Biochemist: The target is a Trm112 family protein from Cyanophyceae: MSNSALFLKFLVCPETHNPLCWADSNLIANLNVKIQHNQVKNRGGDAIIQPLEQGLLCETQNYLYPVESGIPVLLKERAIALNDISSLSID

The starting nanobody, numbered sequentially, is: DVQLVESGGGLVQPGGSLRLSCAASGRIPSGYFLGWFRQAPGKAREFVVAILDEVLLLDAVSLEGRFTISRDNAKNTVYLQINSLRPEDTAVYYCASIRIRAISPDQITIDYAYWGQGTLVTVSS

The predicted pose of the binder on its target:
Amino acid sequence: MSNSALFLKFLVCPETHNPLCWADSNLIANLNVKIQHNQVKNRGGDAIIQPLEQGLLCETQNYLYPVESGIPVLLKERAIALNDISSLSID
Amino acid sequence: DVQLVESGGGLVQPGGSLRLSCAASGRIPSGYFLGWFRQAPGKAREFVVAILDEVLLLDAVSLEGRFTISRDNAKNTVYLQINSLRPEDTAVYYCASIRIRAISPDQITIDYAYWGQGTLVTVSS
């Protein structure tokens, strides 16, 4: 049984097949400031209380999926909808 | 434990189409993809395509557009539509439950797979 190693570009949004990409460090830092102030909920309505390590973005949906110890959490209920977070996309 | 049961394999002519089904029984762990691998005679098993929620994981063959995955959450079933079948698509197709891990800025691995029994697709003129 072969272990499949794939390029990240093959991890895609279903409608457009646009690849997910890494959130840049400024976005993660800005999110973590808001997380520290209890200002971030995931789409499932749960408050995010732990700082993010990394995130993957679907640009067309403006969702950030947390990556936790190298494991992408690719569930819409756990994603952060960036449009819902005030002052984030402007700052 | 999860049981994965594939169906829909068979003999088809080149240029034809086939739809494979994979019914999952039991609870798939959170964060795992459902998808498809295949193993041609004398070759290693290779990844084809998988889906988790709204996200797809493809390979270069799946990007050619001949392979389409879909999921019916109400039936806990994934489907693989294979179009424009070629003799090199002859293989045992396995449904799998997999987790991925990011290992570098541009690469991921498939860390774990839980397998169905497979369904044979034979493409013969």

Structural biologist: All structures and outcomes here are computed predictions, and real binding may differ.

Biochemist: How would you characterise L52V, V55W and T109V?

Structural biologist: On the target, Leu52 contacts Leu74 and Leu75, Val55 contacts Leu11, Tyr65 and Leu74, and Thr109 grazes Ser4. Predicted binding is greatly impaired. No reliable arrangement emerges, leaving the cause unclear.

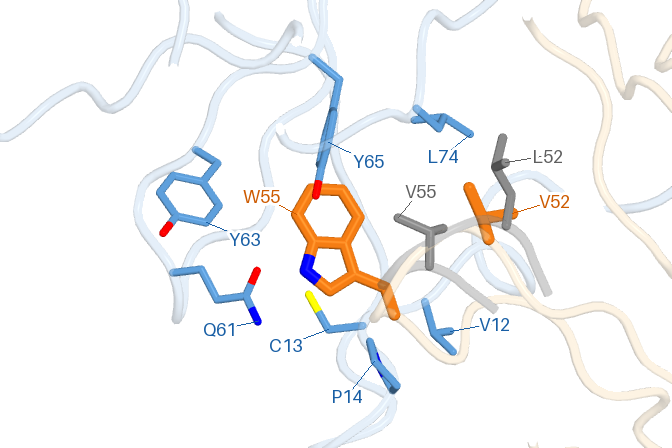
V55W and L52V on the earlier pose near target Tyr65 and Leu74, with old side chains gray, new ones orange and target residues blue. The close-ups each come from a single predicted structure, whose polar contacts are dashed; the discussion ignores those that don't recur across predictions.

Biochemist: How do V55R, L57G and L58T compare with the start?

Structural biologist: Besides Val55's contacts, Leu57 touches target Leu6, Phe10 and Leu11, while Leu58 hydrogen-bonds to target Phe10, backbone to backbone. Expected binding is impaired. The nanobody repositions and all three positions disengage, perhaps because too much hydrophobic surface disappears.

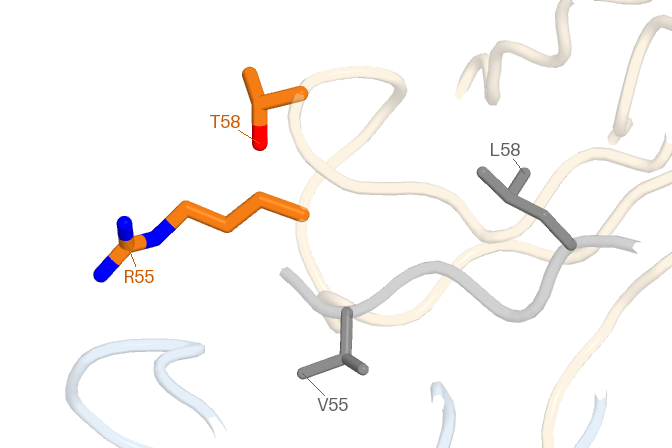
V55R and L58T, with the old binder overlaid on the new pose.

Biochemist: What happens with G31N and L56F?

Structural biologist: Gly31 skims target Leu75, and binder Leu56 pairs backbones with target Val12. Predicted binding increases, making this the working design. Asn31 hydrogen-bonds to the target backbone at Pro72 and Leu74, plausibly anchoring CDR1, while Phe56 keeps the pairing. Neither substitution can be credited alone.

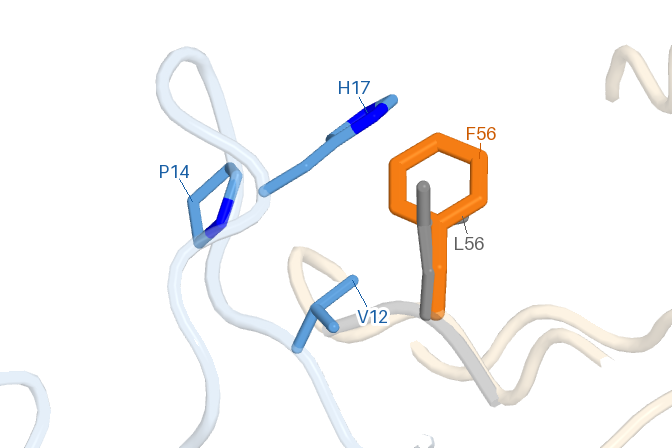
L56F beside target Val12, Pro14 and His17.

Biochemist: Does binding rise with D53E and A102S?

Structural biologist: Asp53 bonds to target Lys76's backbone; Ala102 touches target Trp22 and pairs with Gly70. No, predicted binding falls. Glu53 keeps its bond, but Ser102 loses both interactions, suggesting a hydroxyl suits that nonpolar site poorly.

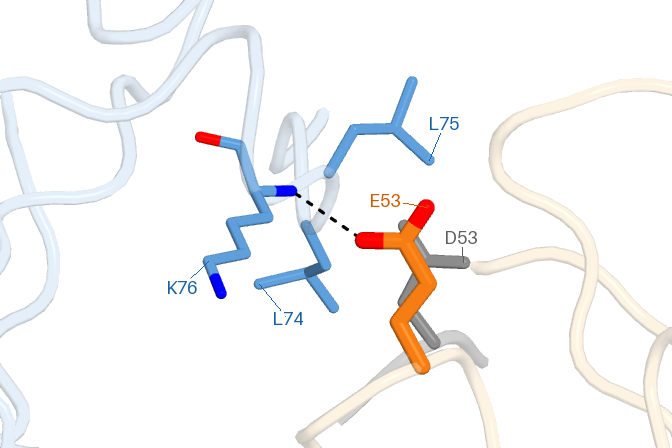
D53E beside target Leu75 and Lys76.

Biochemist: Stronger, weaker or unchanged with D53P, L57W and R99S?

Structural biologist: Asp53 holds target Lys76, Leu57 meets target Phe10 and Leu11, and Arg99 lies against target Ile71. The prediction is much weaker. In a different pose, Trp57 reaches target Leu11 and Leu74, while Pro53 and Ser99 disengage. Proline's rigidity may distort CDR2.

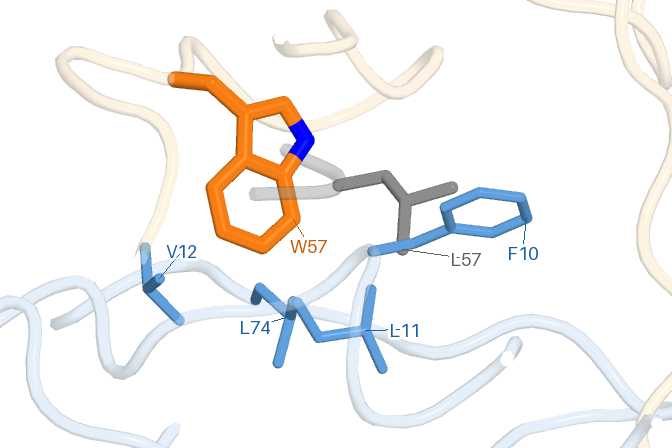
L57W near target Leu11 and Leu74, with the old binder overlaid on the new pose.

Biochemist: How do N31Q and D106E fare?

Structural biologist: Asn31 bonds to the target backbone at Pro72 and Leu74, and Asp106 at Leu8. Modelled binding is severely impaired. Glu106 keeps its bond, but Gln31 loses both, resting on target Ile71 and Val73. The longer amide probably overshoots.

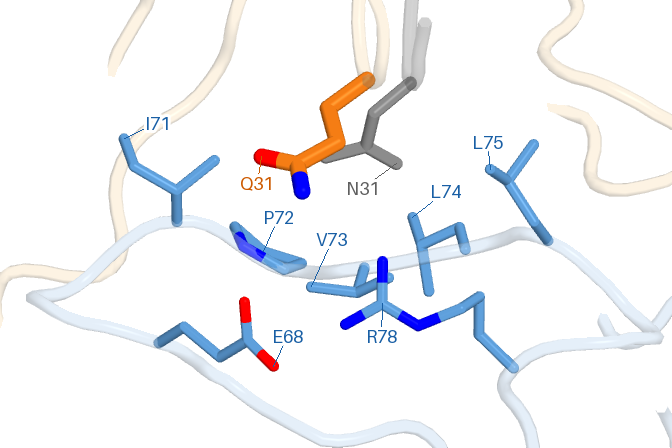
N31Q beside target Ile71, Pro72, Val73 and Leu74.

Biochemist: How do E54R, F56W and R101E compare with the working design?

Structural biologist: Glu54 forms salt bridges with target Arg43 and Lys76; Phe56 and Arg101 bond to the target backbone at Val12 and Ser69, respectively. Expected binding is impaired. Arg54 switches to target Glu15, Trp56 adds target Pro14, and Glu101 loses the bond. The charge reversals may cost more than they recover.

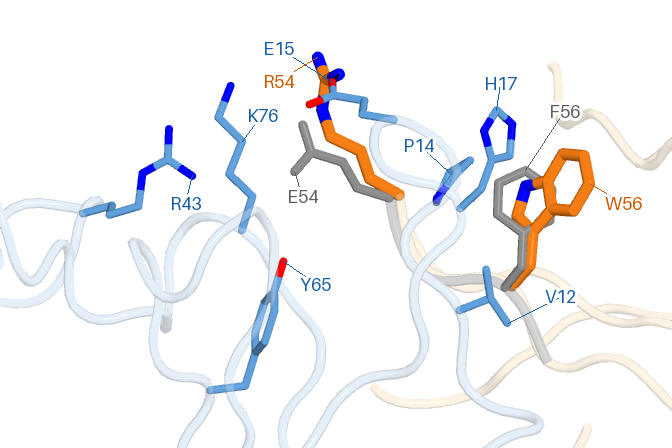
E54R and F56W near target Pro14, Glu15, Arg43 and Lys76.

Biochemist: What follows from S30I, A102F and P105G?

Structural biologist: Ser30 brushes target Leu75, while Ala102 and Pro105 contact target Trp22. Predicted binding increases, and all three carry forward. Phe102 nestles among target Leu8, Leu11, Trp22, Leu56 and Pro72, retaining the Gly70 bond. Ile30 and Gly105 make little contact, so filling this hydrophobic pocket is the likeliest explanation, though it isn't isolated.

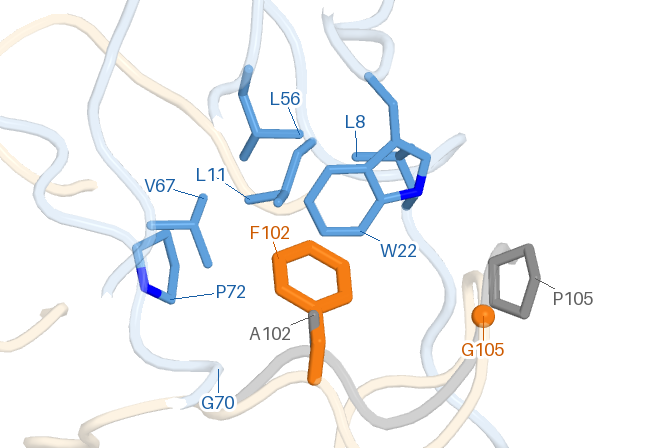
A102F and P105G among target Leu8, Trp22, Leu56 and Pro72.

Biochemist: Do L52P, L57E and I108V raise binding?

Structural biologist: Leu52 touches target Leu74, Leu57 target Phe10 and Leu11, and Ile108 target Leu6, Phe7 and Leu11. No, computed binding falls sharply. The pose shifts, Pro52 and Glu57 detach, and Val108 meets target Asn3, Ser4 and Phe7. A charge facing hydrophobic residues may contribute.

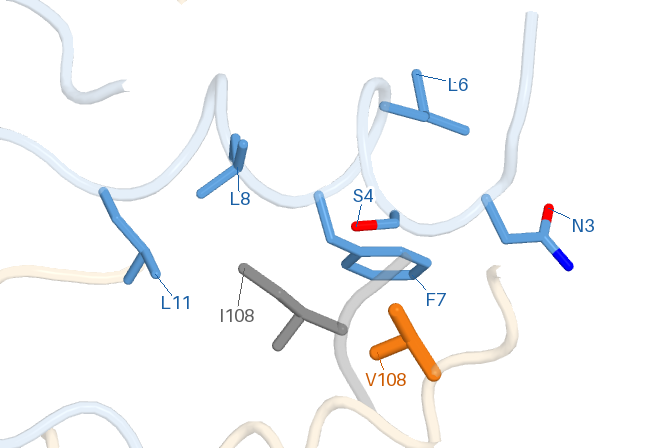
I108V near target Asn3, Ser4 and Phe7.

Biochemist: How would you classify R101Q with G105S?

Structural biologist: Arg101 rests on target Gly70 and Ile71; Gly105 grazes target Trp22. This candidate is predicted weaker. Gln101 and Ser105 hydrogen-bond to target Ser69 and Trp22, respectively, but binder Asp106 loses its Trp22 bond and Leu8 packing, possibly outweighing those gains.

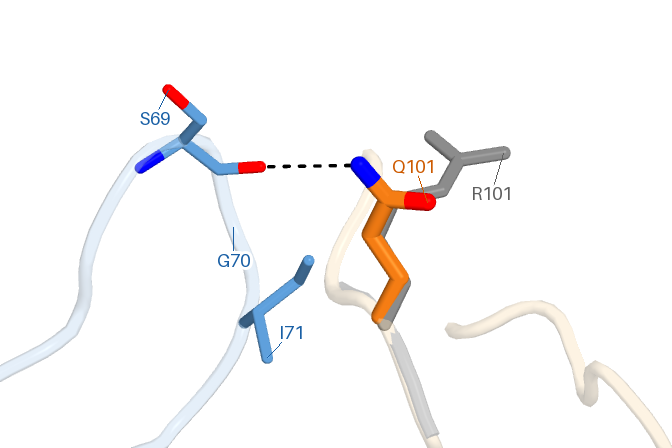
R101Q beside target Ser69, Gly70 and Ile71.

Biochemist: What is the outcome of L52N, V55G and Q107E?

Structural biologist: Leu52 contacts target Leu74, Val55 target Tyr65 and Leu74, and Gln107 target Phe7. Predicted binding improves, giving a new working design. Asn52 bonds to Leu74's backbone, Glu107 retains Phe7, and Gly55 makes little contact. Binder Phe56 now occupies a pocket including Tyr65 and Leu74, while Leu57 takes over pairing with target Val12. Glycine's flexibility may permit this rearrangement, though the substitutions aren't separated.

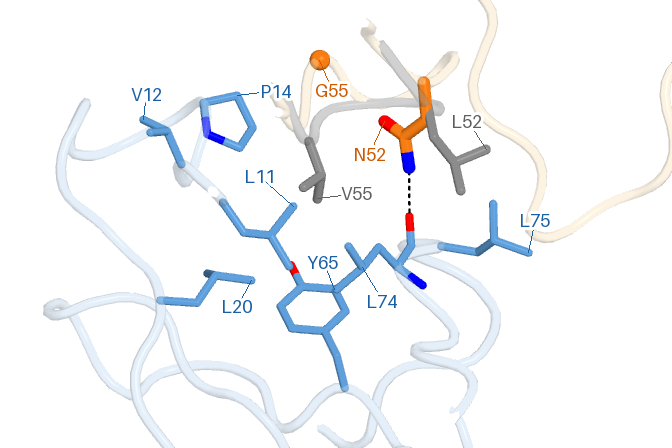
V55G and L52N near target Tyr65 and Leu74.

Biochemist: Against that design, what about R101L, F102D and I108K?

Structural biologist: Arg101 bonds to target Ser69, Phe102 fills its pocket, and Ile108 pairs with target Leu6. Expected binding is greatly impaired. The pose shifts, Leu101 and Asp102 scarcely engage, and Lys108 moves to target Leu8. The hydrophobic pocket probably disfavors a carboxylate.

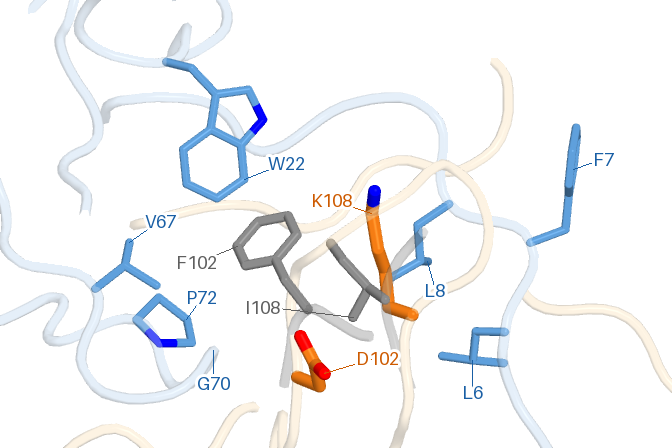
F102D and I108K near target Leu6, Leu8 and Trp22.

Biochemist: What happens on introducing F56M, R99L and I108V?

Structural biologist: Phe56 sits among target Cys13, Pro14, Leu20, Cys58, Tyr65 and Leu74; Arg99 touches target Ile71, and Ile108 target Leu6 and Phe7. Predicted binding decreases steeply. Leu99 and Val108 keep those partners, but Met56 trades Cys13, Pro14 and Cys58 for target Leu11. A flexible chain may fit less snugly than a ring.

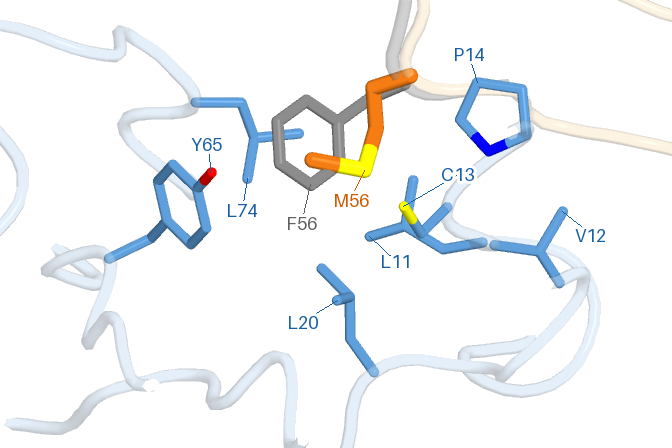
F56M among target Leu20, Tyr65 and Leu74.

Biochemist: Does binding rise with F56M, R101V and G105K?

Structural biologist: Phe56 occupies that pocket, Arg101 bonds to target Ser69, and Gly105 skims target Trp22. No, modelled binding drops greatly. Met56 misses target Cys58 and Tyr65, and Val101 loses the bond. Lys105 engages Trp22, while binder Asp106 releases target Leu8. Either loop could be responsible.

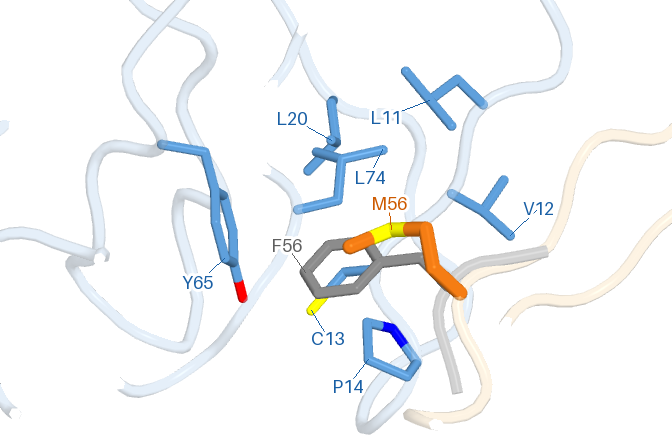
F56M near target Cys13, Pro14 and Leu20.

Biochemist: Where do L58I, F102Q and G105F belong: stronger, weaker or unchanged?

Structural biologist: Leu58 contacts target Phe10 and Leu11; Phe102 presses against target Trp22, which Gly105 only brushes. Much weaker, by prediction. Ile58 loosens, and Gln102 keeps only target Trp22 and Gly70. Phe105 gains Trp22 packing, apparently too little to compensate.

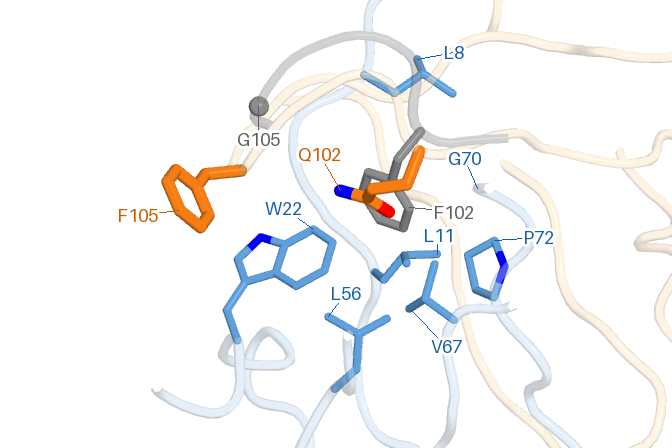
F102Q and G105F around target Leu8, Trp22 and Pro72.

Biochemist: How would you characterise L57I with I108Y?

Structural biologist: Leu57 and Ile108 pair backbones with target Val12 and Leu6, respectively. Predicted binding is impaired. Both bonds survive and Tyr108 adds target Leu8, but binder Phe47, Leu58 and Ile100 lose contacts. The larger ring may displace its neighbors.

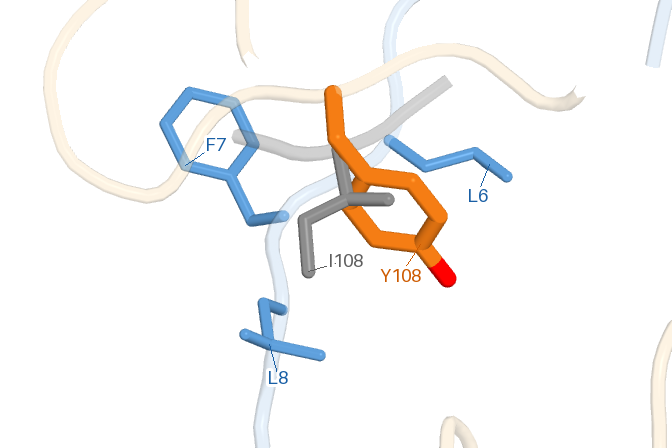
I108Y beside target Leu6, Phe7 and Leu8.

Biochemist: How do L58I, R101F and F102Y compare?

Structural biologist: Leu58 touches target Phe10 and Leu11, Arg101 bonds to target Ser69, and Phe102 fills its pocket. Expected binding is impaired. Ile58 and Phe101 make only glancing contact, and Tyr102 leaves the pocket as binder Ile103 moves in. Burying the hydroxyl may be too costly.

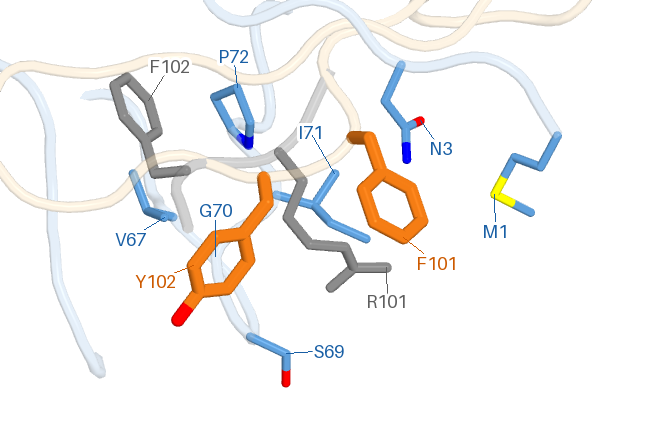
F102Y and R101F near target Gly70 and Ile71.

Biochemist: What do L57F, L58Y and G105D do?

Structural biologist: Leu57 pairs with target Val12, Leu58 contacts target Phe10 and Leu11, and Gly105 grazes target Trp22. Predicted binding decreases. Both rings add contacts and Asp105's backbone bonds to Trp22, but binder Asp106 loses its Trp22 bond and its packing against target Leu8. Replacing glycine may strain this loop.

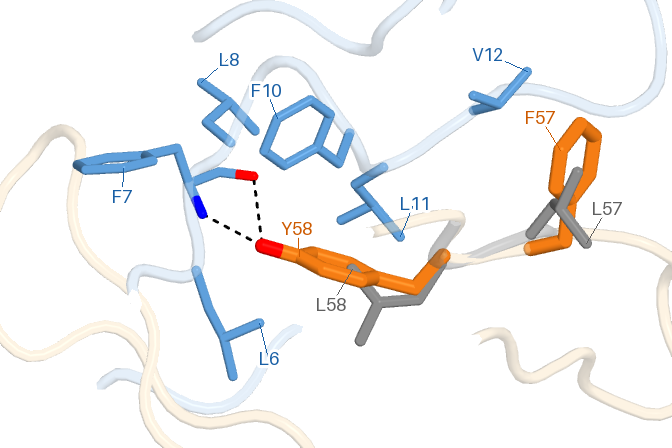
L58Y and L57F beside target Phe7, Phe10 and Val12.

Biochemist: Which design is best overall?

Structural biologist: The one carrying S30I, G31N, L52N, V55G, L56F, A102F, P105G and Q107E. It has a confidently modelled interface and far better predicted binding than the start: DVQLVESGGGLVQPGGSLRLSCAASGRIPINYFLGWFRQAPGKAREFVVAINDEGFLLDAVSLEGRFTISRDNAKNTVYLQINSLRPEDTAVYYCASIRIRFISGDEITIDYAYWGQGTLVTVSS

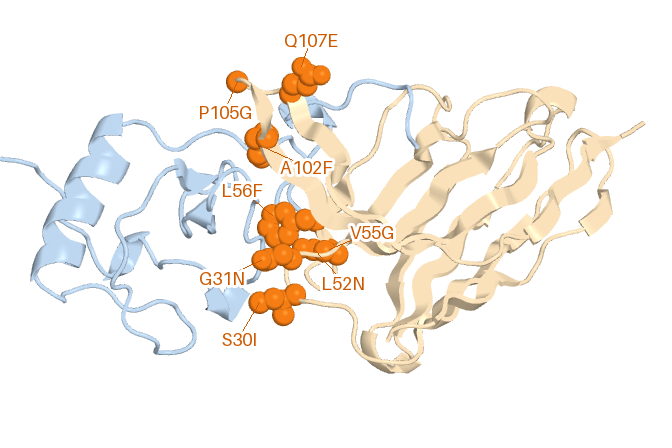
The final complex, with the target pale blue, the binder pale orange and substituted side chains as orange spheres.

Biochemist: What does this target want from a binder?

Structural biologist: The predictions favor phenylalanine at binder positions 56 and 102, filling hydrophobic pockets around target Tyr65 and Trp22. Binder Leu57, Asp59, Asp106 and Ile108 pair with the target backbone, while Leu58 and Ile108 supply aliphatic packing. Also favored in the binder are short amides at 31 and 52, arginine at 101, and glycine at 55 and 105.

They discourage polar groups at 102, methionine at 56, proline at 52 or 53, and replacing Gly105, which consistently costs Asp106 contacts. Since the substitutions come in groups, each preference remains an inference.